Designing an antibody Fv against the sulfurtransferase TusA

The target is TusA, a small sulfur-carrier protein from Gammaproteobacteria.

Target sequence: MAVQPDDVLDACGLPCPLPLLKAKQGLARLKAGQLLEVIATDAGSWRDFETFAEQSIHELVAREERGERFHYWIRKGEEPVS

Starting antibody: VH: QVQLVQSGAEVKKPGSSVKVSCKASGGNLAFLVISWVRQAPGQGLEWMGWILLNSGIANYAQKFQGRVIITADESSNTAYMELNSLKSEDTAVYYCAKGSLIIMTDSRIYNRGYFNIWGQGTMVTVSS VL: DIVLTQTPLSLPVSLGDQASISCRSSQSLVDKYGDNLLHWYLQKPGQSPKLLIYKASNRKSGVPDRFSGSGSGTDFTLKISRVEAEDLGVYFCSQDLEDSPVTFGAGTKLELK

Backbone model:
Amino acid sequence: MAVQPDDVLDACGLPCPLPLLKAKQGLARLKAGQLLEVIATDAGSWRDFETFAEQSIHELVAREERGERFHYWIRKGEEPVS
Amino acid sequence: QVQLVQSGAEVKKPGSSVKVSCKASGGNLAFLVISWVRQAPGQGLEWMGWILLNSGIANYAQKFQGRVIITADESSNTAYMELNSLKSEDTAVYYCAKGSLIIMTDSRIYNRGYFNIWGQGTMVTVSS
Amino acid sequence: DIVLTQTPLSLPVSLGDQASISCRSSQSLVDKYGDNLLHWYLQKPGQSPKLLIYKASNRKSGVPDRFSGSGSGTDFTLKISRVEAEDLGVYFCSQDLEDSPVTFGAGTKLELK
């Protein structure tokens, strides 16, 4: 079974906060409910992405530490209906 | 946003089984973890186990191991909880609930078990 | 299993009162990152539980700022600065410490005097 993200961003080699900035740009290009995968190498991203998702309409649905790489899967949130 | 809709109320006799469904919808449902939590009338909440919808990997609370079977049908985005050998003390509302985050390392898959989305609940009554 | 003890079990109030609910854990709920894995839910009659506070002090989006959570380790508190009618119901604490099954407190019923 393979996860099918709607887009993949390579943020390897980038120091914090750059992986998060790239992710914000990537999420802006997606539609609500779509899934972004972000790949990073800076260990600070582990907490940064959790904090970002908690303070946003987006949801961090999974994160994985795989060797020296970190993978984040973020579902784009739905704009509030008002 | 993810929504969880459960199957309808059931009345069962002691010794029988019940299978409650929980259908998920709303966007890309990758990494969706569904927990089952029950609440007997006038009682607190009791966690039963979880399942990762798209892989079928499940984990059970020790109290329910051997009596509960949690399964998933990825094609319909539906989780199931089956409770066997029903007794009157199994009378409860059964909830499905979405976990907040899956964390994977080289050796482990686990999830944050605070539940930000709940199904509407399924009343299961066990009486003769 | 980790035991969560809530006090009081019943908390009668008048609207506008401050309310305070305690949750005590049988062991520390601090994870390896320093997060306190203690969460608060409100269940109104006939409804599913709803998450209010996660990781001791973080309000879920849409939860009014009159709700606040505090505490660390084994002792946690939920406060409501000015109780409103919509706040009535049963409050549960829960924990999800790694390698332990999820457990809940017995609940605190917030009700009118």

The site includes a helix bearing W46, R47, E50 and E54, a strand running from E59 to E65, and a hydrophobic patch around V3, V61, A62 and W73. Antibody residues carry H: for the heavy chain or L: for the light chain, and target residues have no prefix. Numbering is sequential along each chain rather than following an antibody scheme. All structures and binding outcomes here are computed, not measured. Each trial alters the current lead, initially the starting antibody, and is compared with it.

1. True or false: the H:S100T variant binds less tightly than the current lead. Result: False; predicted binding is roughly equal. In CDR-H3, serine and threonine both just graze E59, L60 and V61, so the extra methyl group seems to add little. The change is not kept.

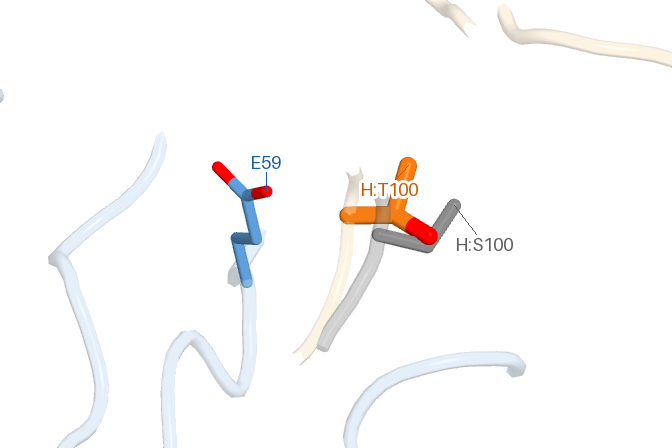
H:S100T near E59, with the old side chain in gray, the new one in orange and the target in blue. These views use one predicted model apiece and draw its polar contacts as dashes; only those that persist from model to model count as bonds in the text.

2. Can I order H:G27R with H:F31Y without worrying about losing binding? Result: No, binding is predicted to drop. In CDR-H1, H:G27 only brushes G33, whereas arginine forms a salt bridge with E78. H:F31 rests against V3, V61, A62 and W73; tyrosine gives up A62 and W73 for L35 and a hydrogen bond to the Q4 backbone. The lost packing may outweigh the new polar contacts. Neither change is kept.

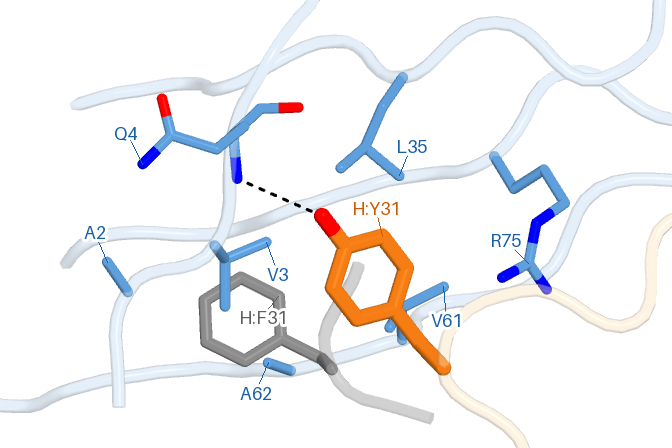
H:F31Y among V3, Q4, L35, V61 and A62.

3. Does the H:R112K variant lose affinity? Result: No, modelled affinity is about the same. H:R112 in CDR-H3 pairs with E50 but also lies near the positive R63. Lysine makes no lasting contact, so an attraction and a repulsion may disappear together. The current lead stays.

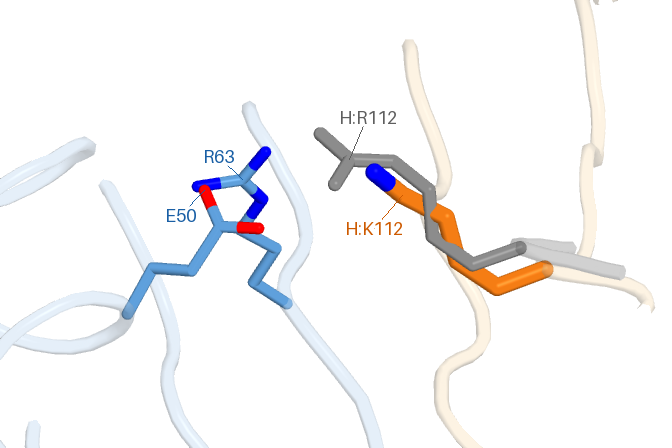
H:R112K with E50 and R63.

4. How would you describe the impact of H:Y114G on binding? Result: Negative, according to the prediction. This CDR-H3 tyrosine only skims E54, and glycine has no stable contact, while H:N116 gains a hydrogen bond to E59. The contacts do not explain the loss; perhaps glycine leaves the loop too flexible. The change is dropped.

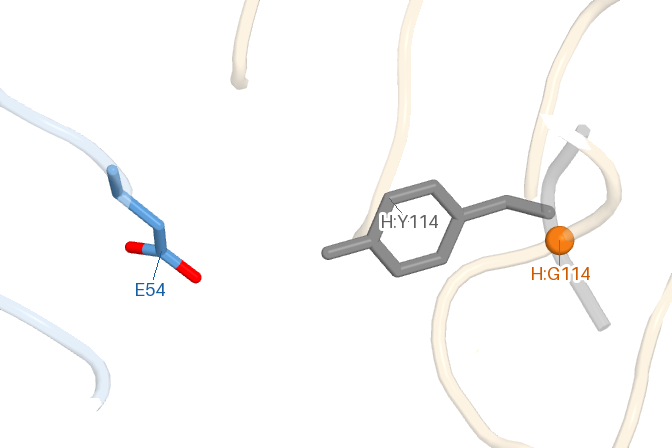
H:Y114G with E54.

5. Would H:L101Y with H:I102W tighten or loosen the grip on the target? Result: Loosen it, the prediction says. In CDR-H3, H:L101 lies against L60, V61 and A62, whereas tyrosine contacts L60 and R63 and hydrogen-bonds to E50. H:I102 makes backbone hydrogen bonds with V61 and R63, which tryptophan loses. The bulky rings may disturb the loop's pairing with the target strand, though neither can be blamed alone. Both are discarded.

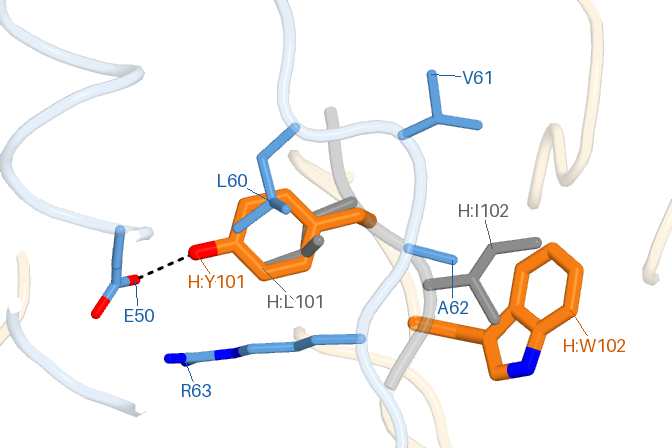
H:L101Y and H:I102W with E50 and the stretch from L60 to R63.

6. Does H:G27V with L:D35R weaken binding? Result: Yes, it is predicted to. Valine settles against G33, which glycine hardly reaches. In CDR-L1, L:D35 forms a salt bridge with R47; arginine pairs with E50 instead and comes close to R63. The charge reversal is a plausible cause, but it is not tested alone. The current lead stays.

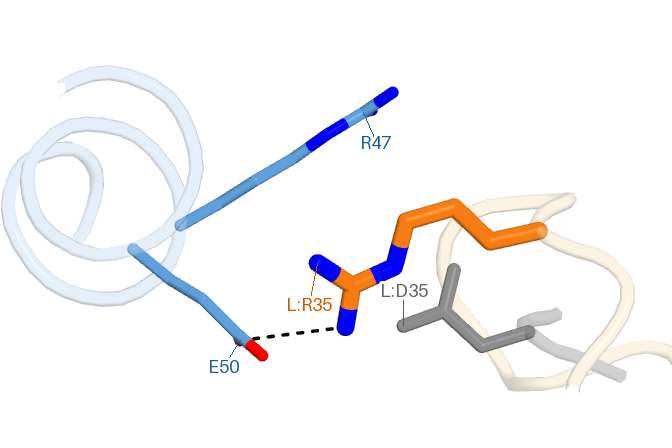
L:D35R with R47 and E50.

7. True or false: H:F31Y alone binds less tightly than the current lead. Result: True, it is predicted to bind less tightly. The variant cannot be placed reliably on the target, so its contacts are unknown. Phenylalanine sits on the hydrophobic patch, where an added hydroxyl may be hard to bury, as trial 2 also suggests. Phenylalanine stays.

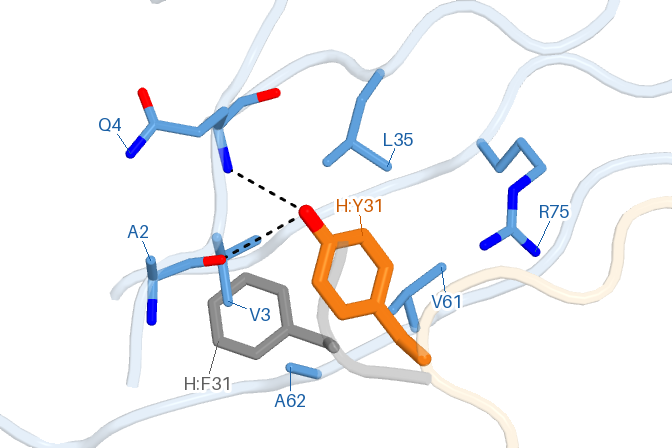
H:F31Y with V3, Q4, L35, V61 and A62.

8. Can I order H:F31N with H:I102K and expect to keep binding? Result: No, predicted binding falls sharply. The changes put a polar side chain where H:F31 covers the hydrophobic patch and a charge where H:I102 meets A62. Lost nonpolar packing is a reasonable guess, but the modelled complex is too uncertain to show it. Neither change is kept.

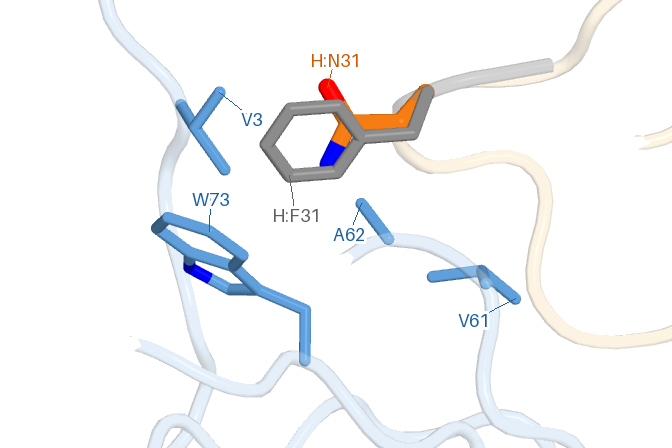
H:F31N laid onto the current lead's pose, with V3, V61, A62 and W73.

9. Does the variant with H:T105R and L:S61Q lose affinity? Result: No, it is predicted to gain affinity. H:T105 in CDR-H3 scarcely reaches E65, while arginine lies along it and forms a salt bridge. In CDR-L2, L:S61 has no lasting contact, and glutamine lightly touches S56 and I57. The new charge pair may help, although the two effects are not separated. Both changes enter the current lead.

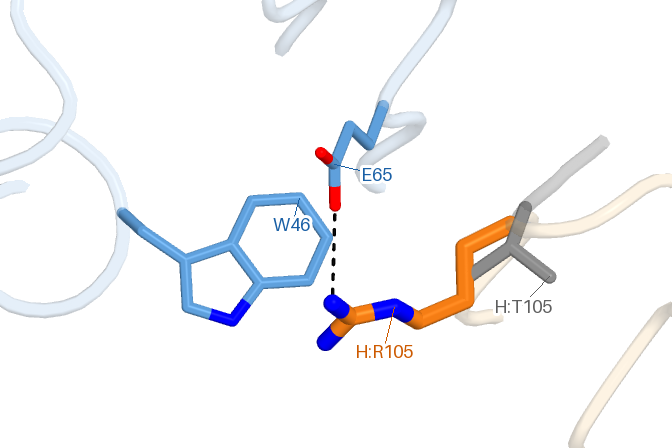
H:T105R with W46 and E65.

10. What is the impact of H:G27E with H:F31A on binding? Result: Negative, as modelled. Glutamate replaces glycine's faint contact with G33 by a negative charge near E78. Alanine only grazes V3 and V61, leaving most of the ring's packing unfilled. The antibody shifts, and H:N28 loses hydrogen bonds to Q4, D6 and G33. Repulsion and lost packing could both contribute. The pair is dropped.

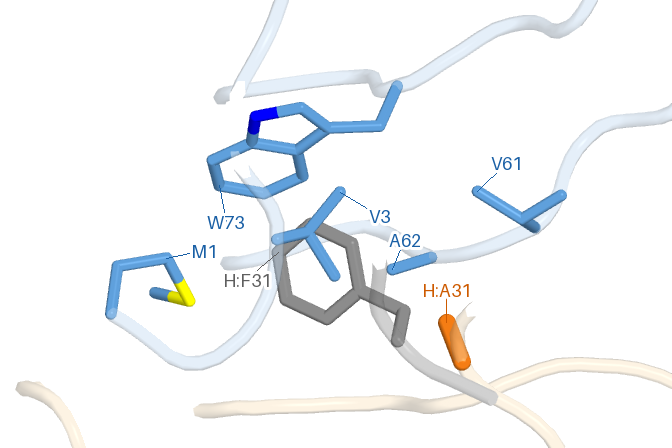
H:F31A with M1, V3, V61, A62 and W73.

11. Would L:K55R tighten or loosen the grip? Result: Tighten it, by prediction. Lysine and arginine at this CDR-L2 position both pair with E50 and E54, though arginine also approaches R63. Elsewhere, H:A30 meets V3 and H:D106 hydrogen-bonds to E65 and G67, while H:L101 and H:I103 lose some packing. The local contacts do not explain the gain; arginine's broader charged group may seat the antibody differently. The change is carried forward.

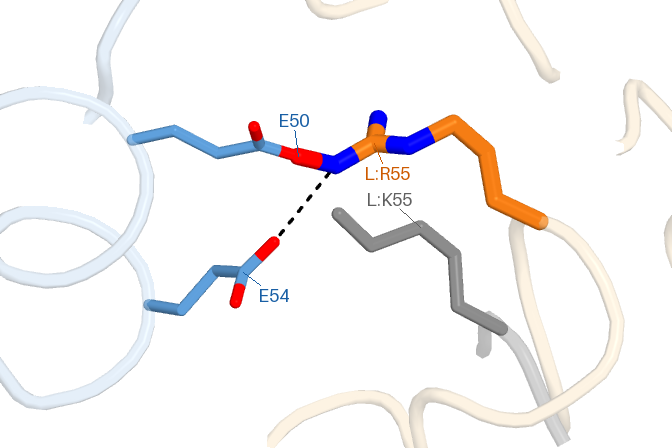
L:K55R with E50 and E54.

12. Does H:S100H with H:Y114M weaken binding? Result: No, it is predicted to strengthen it. In the current lead, H:S100 hydrogen-bonds to E59; histidine instead nestles against E50, L60, V61 and R63 and hydrogen-bonds to R63. H:Y114 has no stable contact, whereas methionine lies against E50 and E54. The antibody shifts, so that H:L101 pairs with the R63 backbone and H:I102 meets W46, while H:N28 lets go of Q4 and D6. Together the changes may better fill the space between helix and strand. Both join the current lead.

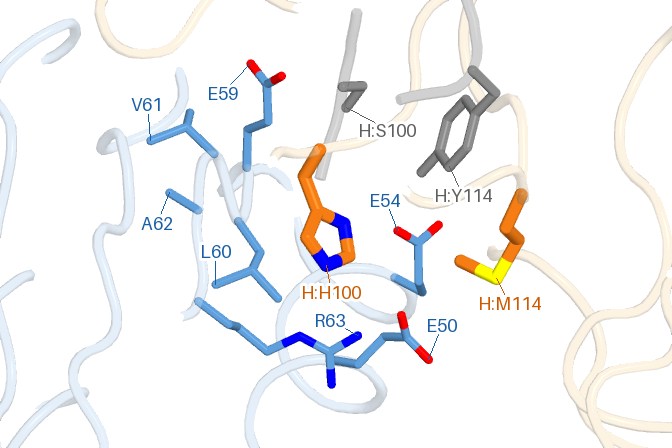
H:S100H and H:Y114M with E50, E54 and the stretch from E59 to R63.

13. True or false: the variant with L:L37R and L:K60R binds less tightly than the current lead. Result: True, and the predicted loss is large. In CDR-L2, L:R60 keeps lysine's salt bridge with E54. In CDR-L1, L:L37 makes no persistent contact, but arginine reaches E50 and nears R63, while H:R112 loses its bridge to E50. Crowded positive charge may be responsible, though neither change is tested alone. Both are discarded.

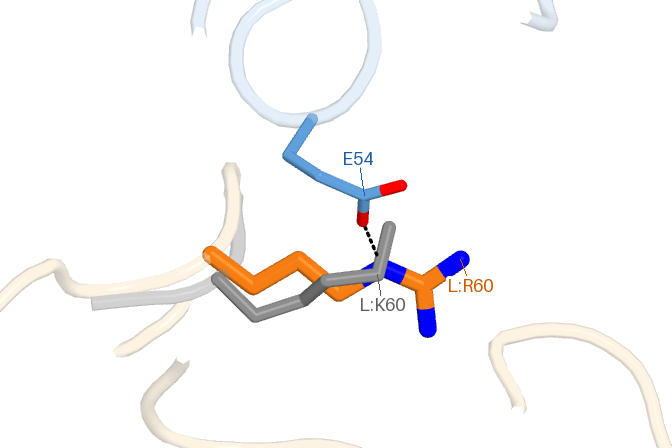
L:K60R with E54.

14. Can I order H:H100Q with L:D35W without risking binding? Result: No, binding is expected to drop. Glutamine keeps the hydrogen bond to R63 and adds one to the L60 backbone, but lacks histidine's packing against E50 and R63. Tryptophan touches R47 and E50 but cannot replace aspartate's salt bridge with R47. L:K32 also loses its bridge to E65. Any of these losses could matter, and the current lead stays.

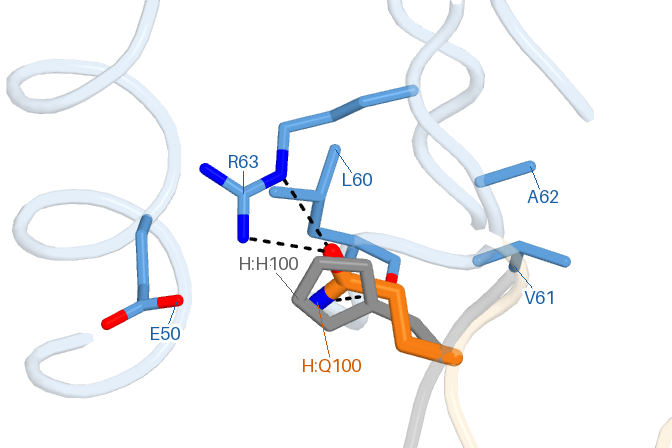
H:H100Q with E50, L60, V61, A62 and R63.

15. Does the variant with H:S107G and H:R112S lose affinity? Result: No, computed affinity is roughly preserved. Position H:107 in CDR-H3 has no lasting contact before or after. Serine at H:112 gives up both the attraction to E50 and the repulsion from R63, echoing trial 3. The changes are not kept.

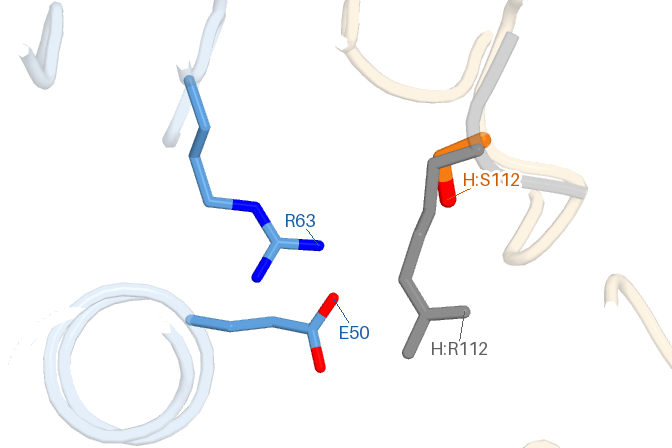
H:R112S with E50 and R63.

The best design is the lead from trial 12, carrying H:S100H, H:T105R, H:Y114M, L:K55R and L:S61Q. It is predicted to bind far better than the starting antibody, and its interface is modelled with confidence.

Final antibody: VH: QVQLVQSGAEVKKPGSSVKVSCKASGGNLAFLVISWVRQAPGQGLEWMGWILLNSGIANYAQKFQGRVIITADESSNTAYMELNSLKSEDTAVYYCAKGHLIIMRDSRIYNRGMFNIWGQGTMVTVSS VL: DIVLTQTPLSLPVSLGDQASISCRSSQSLVDKYGDNLLHWYLQKPGQSPKLLIYRASNRKQGVPDRFSGSGSGTDFTLKISRVEAEDLGVYFCSQDLEDSPVTFGAGTKLELK

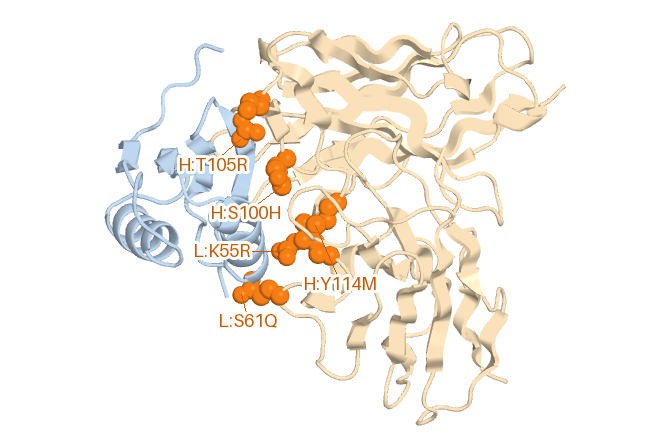
The final complex, with TusA in pale blue, the antibody in pale orange and the changed side chains as orange spheres.

Against this target, the predictions favor phenylalanine at H:31 on the hydrophobic patch, and a CDR-H3 whose backbone pairs with V61, R63 and E65, with aliphatic side chains from H:101 to H:103. They favor histidine at H:100 together with methionine at H:114 around E50, and arginine at H:105 facing E65 together with glutamine at L:61. Along the helix, they favor arginine at L:55 for E50 and aspartate at L:35 for R47. H:112 tolerates lysine or serine.

They disfavor tyrosine at H:31 and glycine at H:114. On the weaker evidence of paired changes, they also argue against small or polar residues at H:31, large aromatics at H:101 and H:102, a charge at H:102, replacing L:D35, and crowding more arginines near E50 and R63.